# Side-chain swaps in a nanobody against a sugar diacid recognition domain

Target, a sugar diacid recognition domain-containing protein from Gammaproteobacteria (possibly a single domain of it): MSVYLLDEKLAQKIVERTMDIINCNINIMDAKGRIIASGDLNRVGEIHDGALLALSQGRTVDIDKAVIHSLHGVRPGINLPLKLDGKIIGVIGLTGDPTSLKEFGKLVCMTAEMMLE

Starting nanobody (VHH): QVQLQQSGGGLVQAGGSLRLSCAASGRNASIYSIGWFRQAPGKEREFVGGIKGVDGSTTYADSVRGRFTISRDDAKATVYLQMNSLKPEDTAVYYCATASGVRSRFRVELMDIWGQGTQVTVSS

Computed backbone of the complex, before any changes:
């Protein structure tokens, strides 16, 4: 049984292609919450608190303006677990208003999961 | 913020070769994709070729394919443009560039971080 690792090169390709289509920043985080791909290359290597929440809760986490002051290193956005074979292997984060990003986030997450299979 | 420093260039006879360098500095400089562009007198800036930071894959404009080669030294965060079989129509100011926002394609209008430019003159 091959184990699908969240490859940094593939993750960055996903970010690049997705950002040709949508106007928000995209981050991909590994299972430890570290940004491994980003539309903002300066952020690669940082730990993302929103991703840590999504990993610990096992579900999509919305970060709005009201909660951002209590989190380190995050901007408003939506963080969706990436799943492969039922296991969470990382997180996709979209920066922006969580309400307006919800459907885009689901589509981006599904697309990323399909590319990992 | 990533900064680009160019070197190389000069005067060469048709059929000759030159190598241009583009050194990137700043946080994570080695993972940025670098594109080469050129601007001949009286013309708009045009794409020449580029190299992706993530996997080192290269693309070239049709006018230079087979004559120009792009390579990268990851340790120095430096991208090279090897120009062979130069023609007078290759005469231009050459620029390296990247984008602060990641993009899958090298388009002039998407580049917002530019090197200072270097003159290449090919005499007949």
């Amino acid at each position: 049984m091959s184990v699908y690792l969240l490859d940094e090169k593939l993750a960055q390709k996903i970010v690049e292609r997705t950002m040709d289509i949508i106007n928000c920043n995209i981050n991909i985080m590994d299972a430890k919450g570290r940004i491994i791909a980003s539309g903002d290359l300066n952020r690669v290597g940082e730990i993302h608190d929103g991703a840590l929440l999504a990993l610990s809760q096992g579900r999509t986490v919305d970060i709005d303006k009201a909660v951002i002051h209590s989190l380190h290193g995050v901007r408003p956005g939506i963080n969706l677990p990436l799943k492969l074979d039922g296991k969470i292997i990382g997180v996709i984060g979209l920066t922006g208003d969580p309400t307006s990003l919800k459907e885009f986030g689901k589509l981006v997450c599904m697309t990323a999961e399909m590319m990992l299979e | 913020q990533v900064q680009l420093q160019q070197s190389g260039g000069g005067l060469v006879q048709a059929g000759g070769s030159l190598r241009l360098s583009c050194a990137a500095s700043g946080r994570n400089a080695s993972i940025y994709s670098i594109g080469w562009f050129r601007q001949a007198p009286g013309k708009e800036r045009e794409f020449v070729g580029g190299i992706k930071g993530v996997d080192g894959s290269t693309t070239y404009a049709d006018s230079v394919r087979g004559r120009f080669t792009i390579s990268r030294d990851d340790a120095k965060a430096t991208v090279y443009l090897q120009m062979n079989s130069l023609k007078p129509e290759d005469t231009a100011v050459y620029y390296c560039a990247t984008a602060s926002g990641v993009r899958s394609r090298f388009r002039v209008e998407l580049m917002d971080i530019w090197g200072q430019g270097t003159q290449v003159t090919v005499s007949s």

The site consists of a helical stretch of the target that includes K9, Q12, K13, E16 and D20, and a neighboring patch of loop and helix from G39 to V44. Numbering runs sequentially along each chain, with no antibody scheme applied. All structures and binding effects here are computed, and none has been measured.

In the starting design, CDR1 covers the patch: binder R27 and N28 hydrogen-bond to its backbone, while I31 and Y32 rest against target L41. CDR2 faces the helix, where binder K52 and D55 form salt bridges with target E16 and K13, respectively, and V54 lies against target K9 and Q12. CDR3 spans both regions, with binder V102 touching target E16, G39 and L41, and S104 hydrogen-bonding to target D20.

Variant 1. V102L, in CDR3, leaves predicted affinity about the same. The valine contacts target E16, G39 and L41 and makes a backbone hydrogen bond with G39. Leucine keeps E16 and L41, reaches target Q12, V15 and A37, and moves the backbone bond to S38. Binder S100 gains a backbone bond with target L41, while binder V54 loses target K9. The contacts seem to be rearranged without net benefit, and the starting design stays in place.

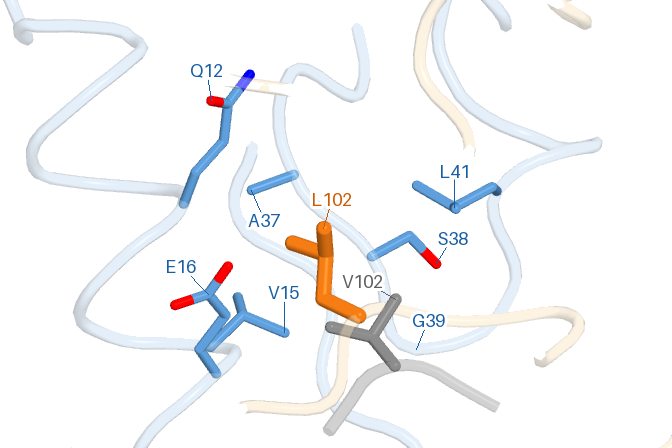
V102L among target Q12, V15, E16, A37, S38, G39 and L41, with the old side chain in gray, the new one in orange and target residues in blue. Dashes in these pictures mark polar contacts in a single prediction; the discussion ignores those that don't recur across predictions.

Variant 2. R103H, in CDR3, is predicted to destabilize the complex. The arginine only grazes target E16, M19 and D20, yet with histidine the binder cannot be placed reliably. A long, flexible, positive side chain may suit this acidic stretch better than a short, mostly neutral ring.

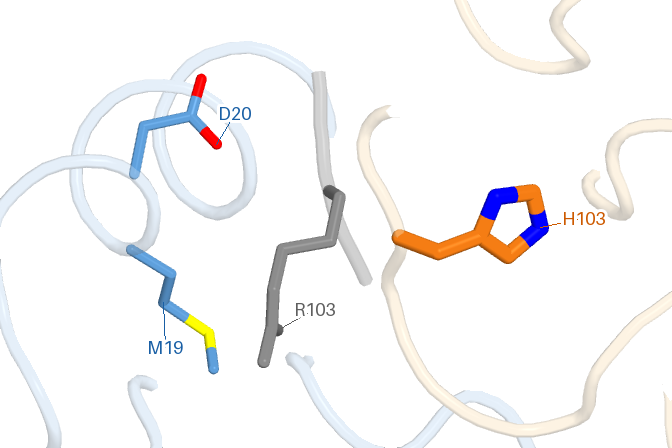
R103H beside target M19 and D20.

Variant 3. With V102I, predicted affinity falls. No dependable pose emerges to compare with valine's fit against target E16, G39 and L41. Size alone is an unlikely cause, since leucine is tolerated. Isoleucine combines the extra carbon with a branch next to the backbone, a shape that may be harder to accommodate.

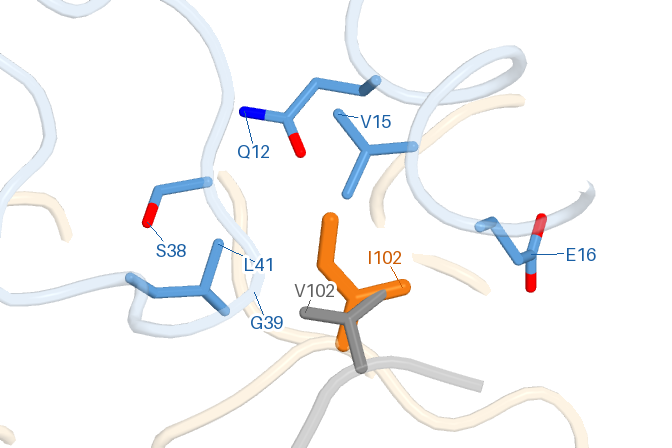
V102I with target Q12, V15, E16, S38, G39 and L41.

Variant 4. Predicted affinity rises with I31R, in CDR1. The isoleucine lies against target L41 and V44, whereas arginine retains only L41, so the steady contacts do not explain the gain. One possibility is that arginine's aliphatic stem preserves enough packing while its charged tip favors the surroundings of target E8. This variant becomes the best design so far.

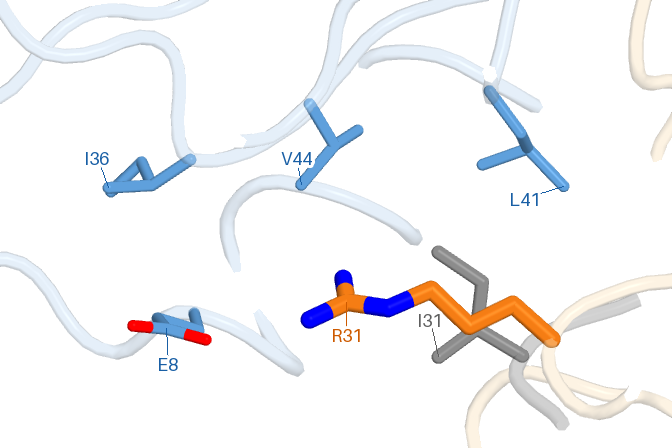
I31R near target E8, I36, L41 and V44.

Variant 5. Adding S104I, in CDR3, lowers predicted affinity. The serine sits against target E16 and R17 and hydrogen-bonds to D20 through both backbone and side chain. Isoleucine holds no lasting contact. CDR1 picks up some interactions, but binder R27, K52 and V54 each lose one, including the K52 salt bridge to target E16. A bulkier group with no hydroxyl probably fits poorly against the helix and shifts the binder.

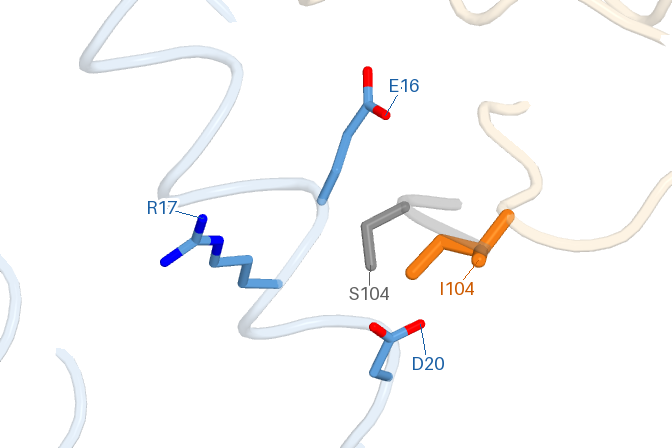
S104I with target E16, R17 and D20.

Variant 6. The CDR1 swap R27K makes little difference to predicted affinity. Arginine hydrogen-bonds to the backbone of target N42 and V44 and leans on N42. Lysine keeps both N42 interactions and exchanges the V44 bond for a salt bridge with target E46. The trade appears even, and R27 is retained.

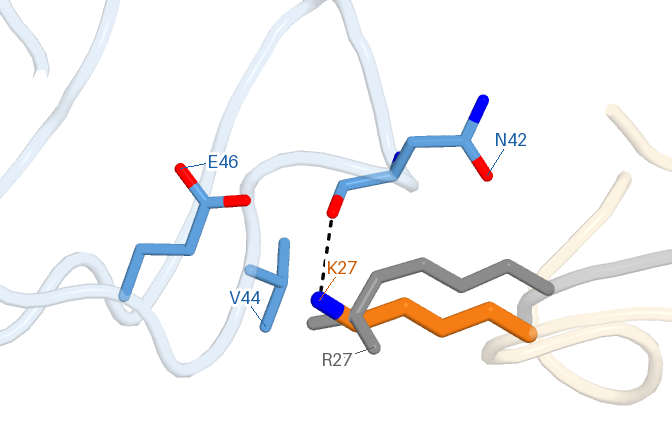
R27K next to target N42, V44 and E46.

Variant 7. G101A, in CDR3, is predicted to stabilize the complex greatly. The residue itself adds little contact: glycine brushes target G39, and alanine brushes G39 and M19. More changes around it, as binder R103 gains a hydrogen bond to the backbone of target M19 and binder S104 a backbone bond with target E16. In CDR1, N28 settles against target L41 and R27 loses its bond to target V44. Replacing the flexible glycine may favor a loop shape that presents its neighbors to the helix. The best design so far is now I31R/G101A.

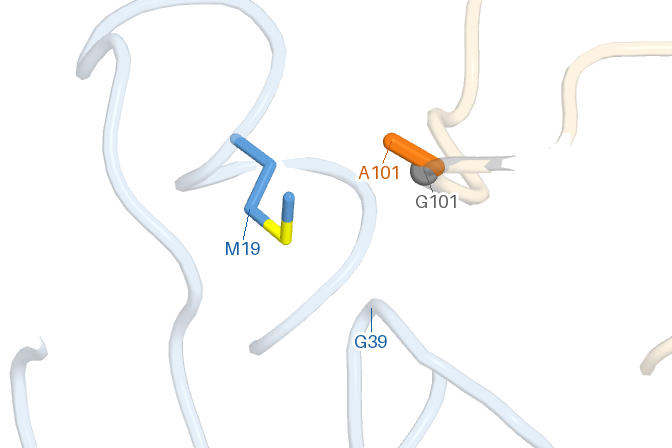
G101A with target M19 and G39.

Variant 8. The CDR3 combination A101E/V102L/L110N raises predicted affinity. Binder E101 rests against target M19, which alanine hardly reaches, presumably using the methylene part of its side chain. L102 keeps valine's contacts with target E16 and L41 and the backbone bond with G39. Position 110 has no persistent target contact before or after, and binder S104 loses its side-chain bond to target D20. The M19 packing is a plausible contributor, but the gain cannot be assigned to one swap. All three are carried forward with I31R.

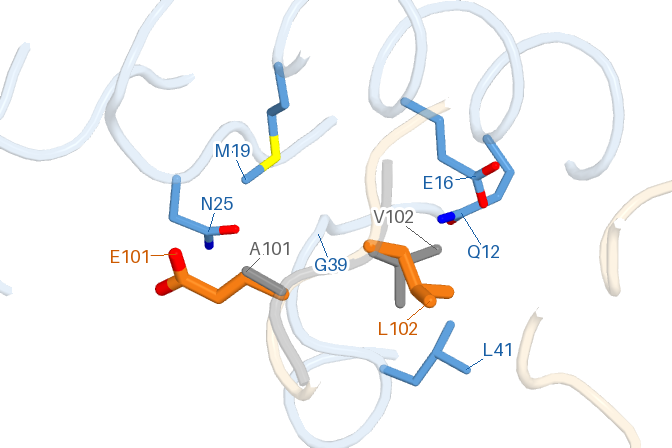
V102L and A101E among target Q12, E16, M19, N25, G39 and L41.

Variant 9. Predicted affinity falls sharply with R103G. In the best design so far, this arginine lies along target M19 and hydrogen-bonds to the M19 backbone and to N23. With glycine, the binder's placement is uncertain. Removing the side chain takes away those interactions and may also loosen CDR3. Together with R103H, this suggests that arginine's reach and hydrogen-bond donors matter here.

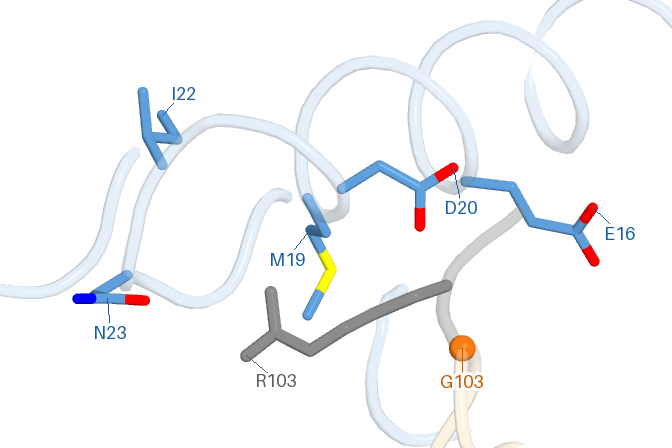
R103G with target E16, M19, D20, I22 and N23.

Variant 10. N28A/V54G/S100R, one swap in each CDR, is predicted to destabilize the complex severely. Beforehand, binder N28 touches target L41 and bonds to its backbone, V54 lies against target K9, Q12 and K13, and S100 skims target G39 and D40. The variant yields no trustworthy pose. Trimming two contacting side chains could be responsible, as could crowding from the new arginine, and these effects cannot be separated.

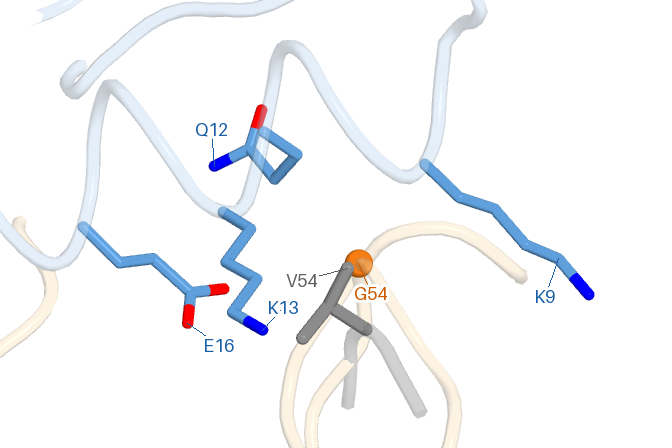
V54G beside target K9, Q12, K13 and E16.

Variant 11. K52A/S100W/E101P brings a large fall in predicted affinity. Binder K52 has no steady partner in the best design so far, and neither does the alanine. W100 makes fuller contact with target D40 than serine does, P101 touches target M19 and G39, and binder S104 regains its side-chain bond to target D20. These contacts do not account for the loss. Strain from a bulky tryptophan next to a rigid proline is possible, though no swap is isolated.

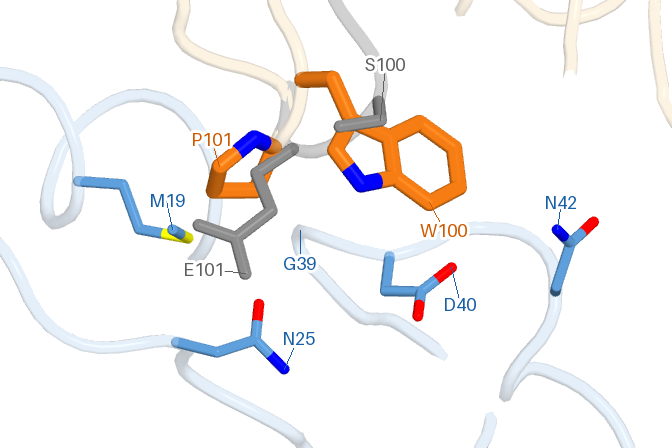
E101P and S100W with target M19, N25, G39, D40 and N42.

Variant 12. With Y32S, in CDR1, predicted affinity drops steeply. Tyrosine sits against target L41, which serine scarcely reaches. Binder V54 also loses target K13. The return of the binder K52 salt bridge to target E16 and the S104 bond to target D20 does not compensate. Covering the hydrophobic L41 with a large ring appears to be worth more than these polar gains.

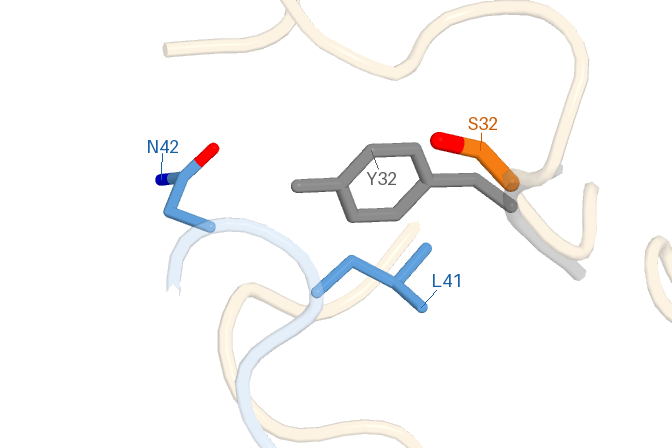
Y32S next to target L41 and N42.

Variant 13. E101R/L102P/R105K, all in CDR3, is predicted to destabilize the complex. R101 still contacts target M19. P102 touches target E16, G39 and L41, but the backbone bond with G39 is gone, consistent with proline's lack of an amide hydrogen. Binder R105 rests on target D20 and bonds to it through its backbone, whereas lysine makes only glancing contact. Elsewhere, binder R27, R31 and K52 gain interactions, while N28 and S104 each lose one. The loss of CDR3 backbone bonds is a reasonable explanation, with each swap's share unknown.

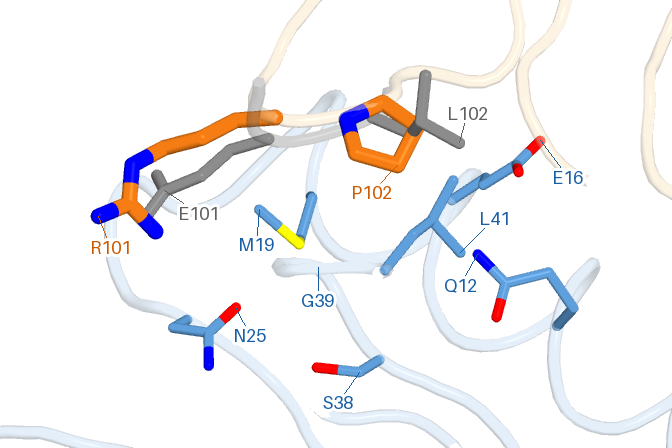
L102P and E101R among target Q12, E16, M19, N25, S38, G39 and L41.

Variant 14. For R27Q/K52D/R103G, predicted affinity falls far below that of the best design so far. Binder R27 ordinarily engages target N42, and R103 engages target M19 and N23, but the new complex is too uncertain for its contacts to be read. R103G alone causes a large loss in variant 9, so it may be sufficient here. Little can be concluded about the other swaps, although D52 could repel target E16.

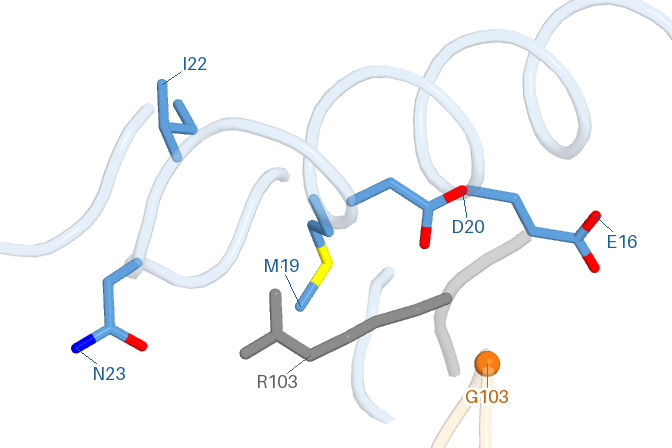
R103G alongside target E16, M19, D20, I22 and N23.

Variant 15. S104Y is predicted to destabilize the complex substantially. The serine nestles against target E16 and R17, with its backbone bonded to E16 and D20. Tyrosine keeps none of this. Binder R31 finds hydrogen bonds to target Q12 and I36, and L102 gains packing against target G39, but binder R27, N28 and D55 all lose packing. As with isoleucine, the larger side chain seems to displace this part of CDR3 from the helix.

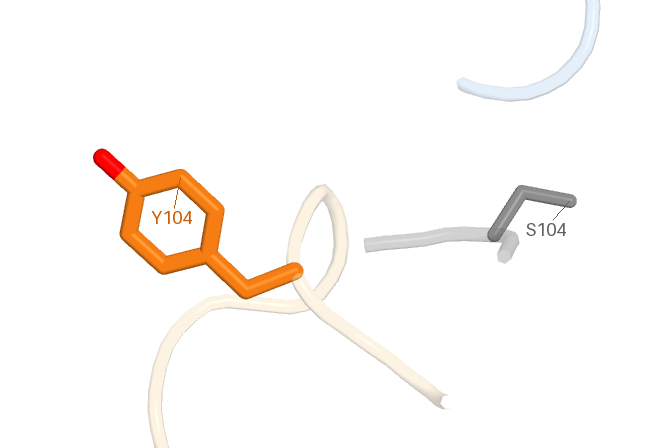
S104Y, with the old binder laid onto the new pose and no target residue near enough to be drawn.

The best design overall is variant 8, which differs from the start by I31R/G101E/V102L/L110N. Its predicted affinity is far higher than the starting design's, and its interface is modelled with confidence.

Final sequence: QVQLQQSGGGLVQAGGSLRLSCAASGRNASRYSIGWFRQAPGKEREFVGGIKGVDGSTTYADSVRGRFTISRDDAKATVYLQMNSLKPEDTAVYYCATASELRSRFRVENMDIWGQGTQVTVSS

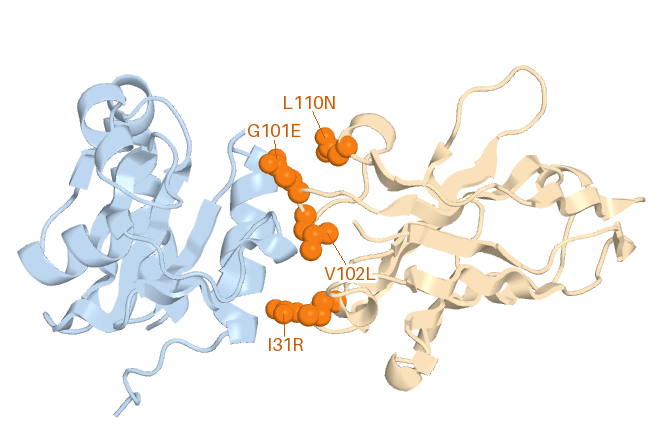
The whole final complex, with the target in pale blue, the binder in pale orange and the side chains that differ from the start as orange spheres.

The predictions favor a binder that surrounds target L41 and holds CDR3 close to the helix from E16 to D20. In CDR1, this means a large ring at 32, with N28 also against L41, and arginine at 31, which in the final model touches L41 and forms a salt bridge with target E8. Either arginine or lysine at 27 can bond to the backbone of target N42. In CDR2, V54 supplies packing and D55 pairs with target K13, though neither is tested alone.

In CDR3, the predictions prefer alanine to glycine at 101, and the best combination has glutamate there against target M19. They accept valine or leucine at 102, and favor arginine at 103 for target M19 and N23 and a small serine at 104. Binder R105 adds a backbone bond to target D20. The swaps to avoid are serine at 32, isoleucine at 102, histidine or glycine at 103, and bulky residues at 104. Proline at 101 or 102 is also suspect, although it appears only alongside other swaps.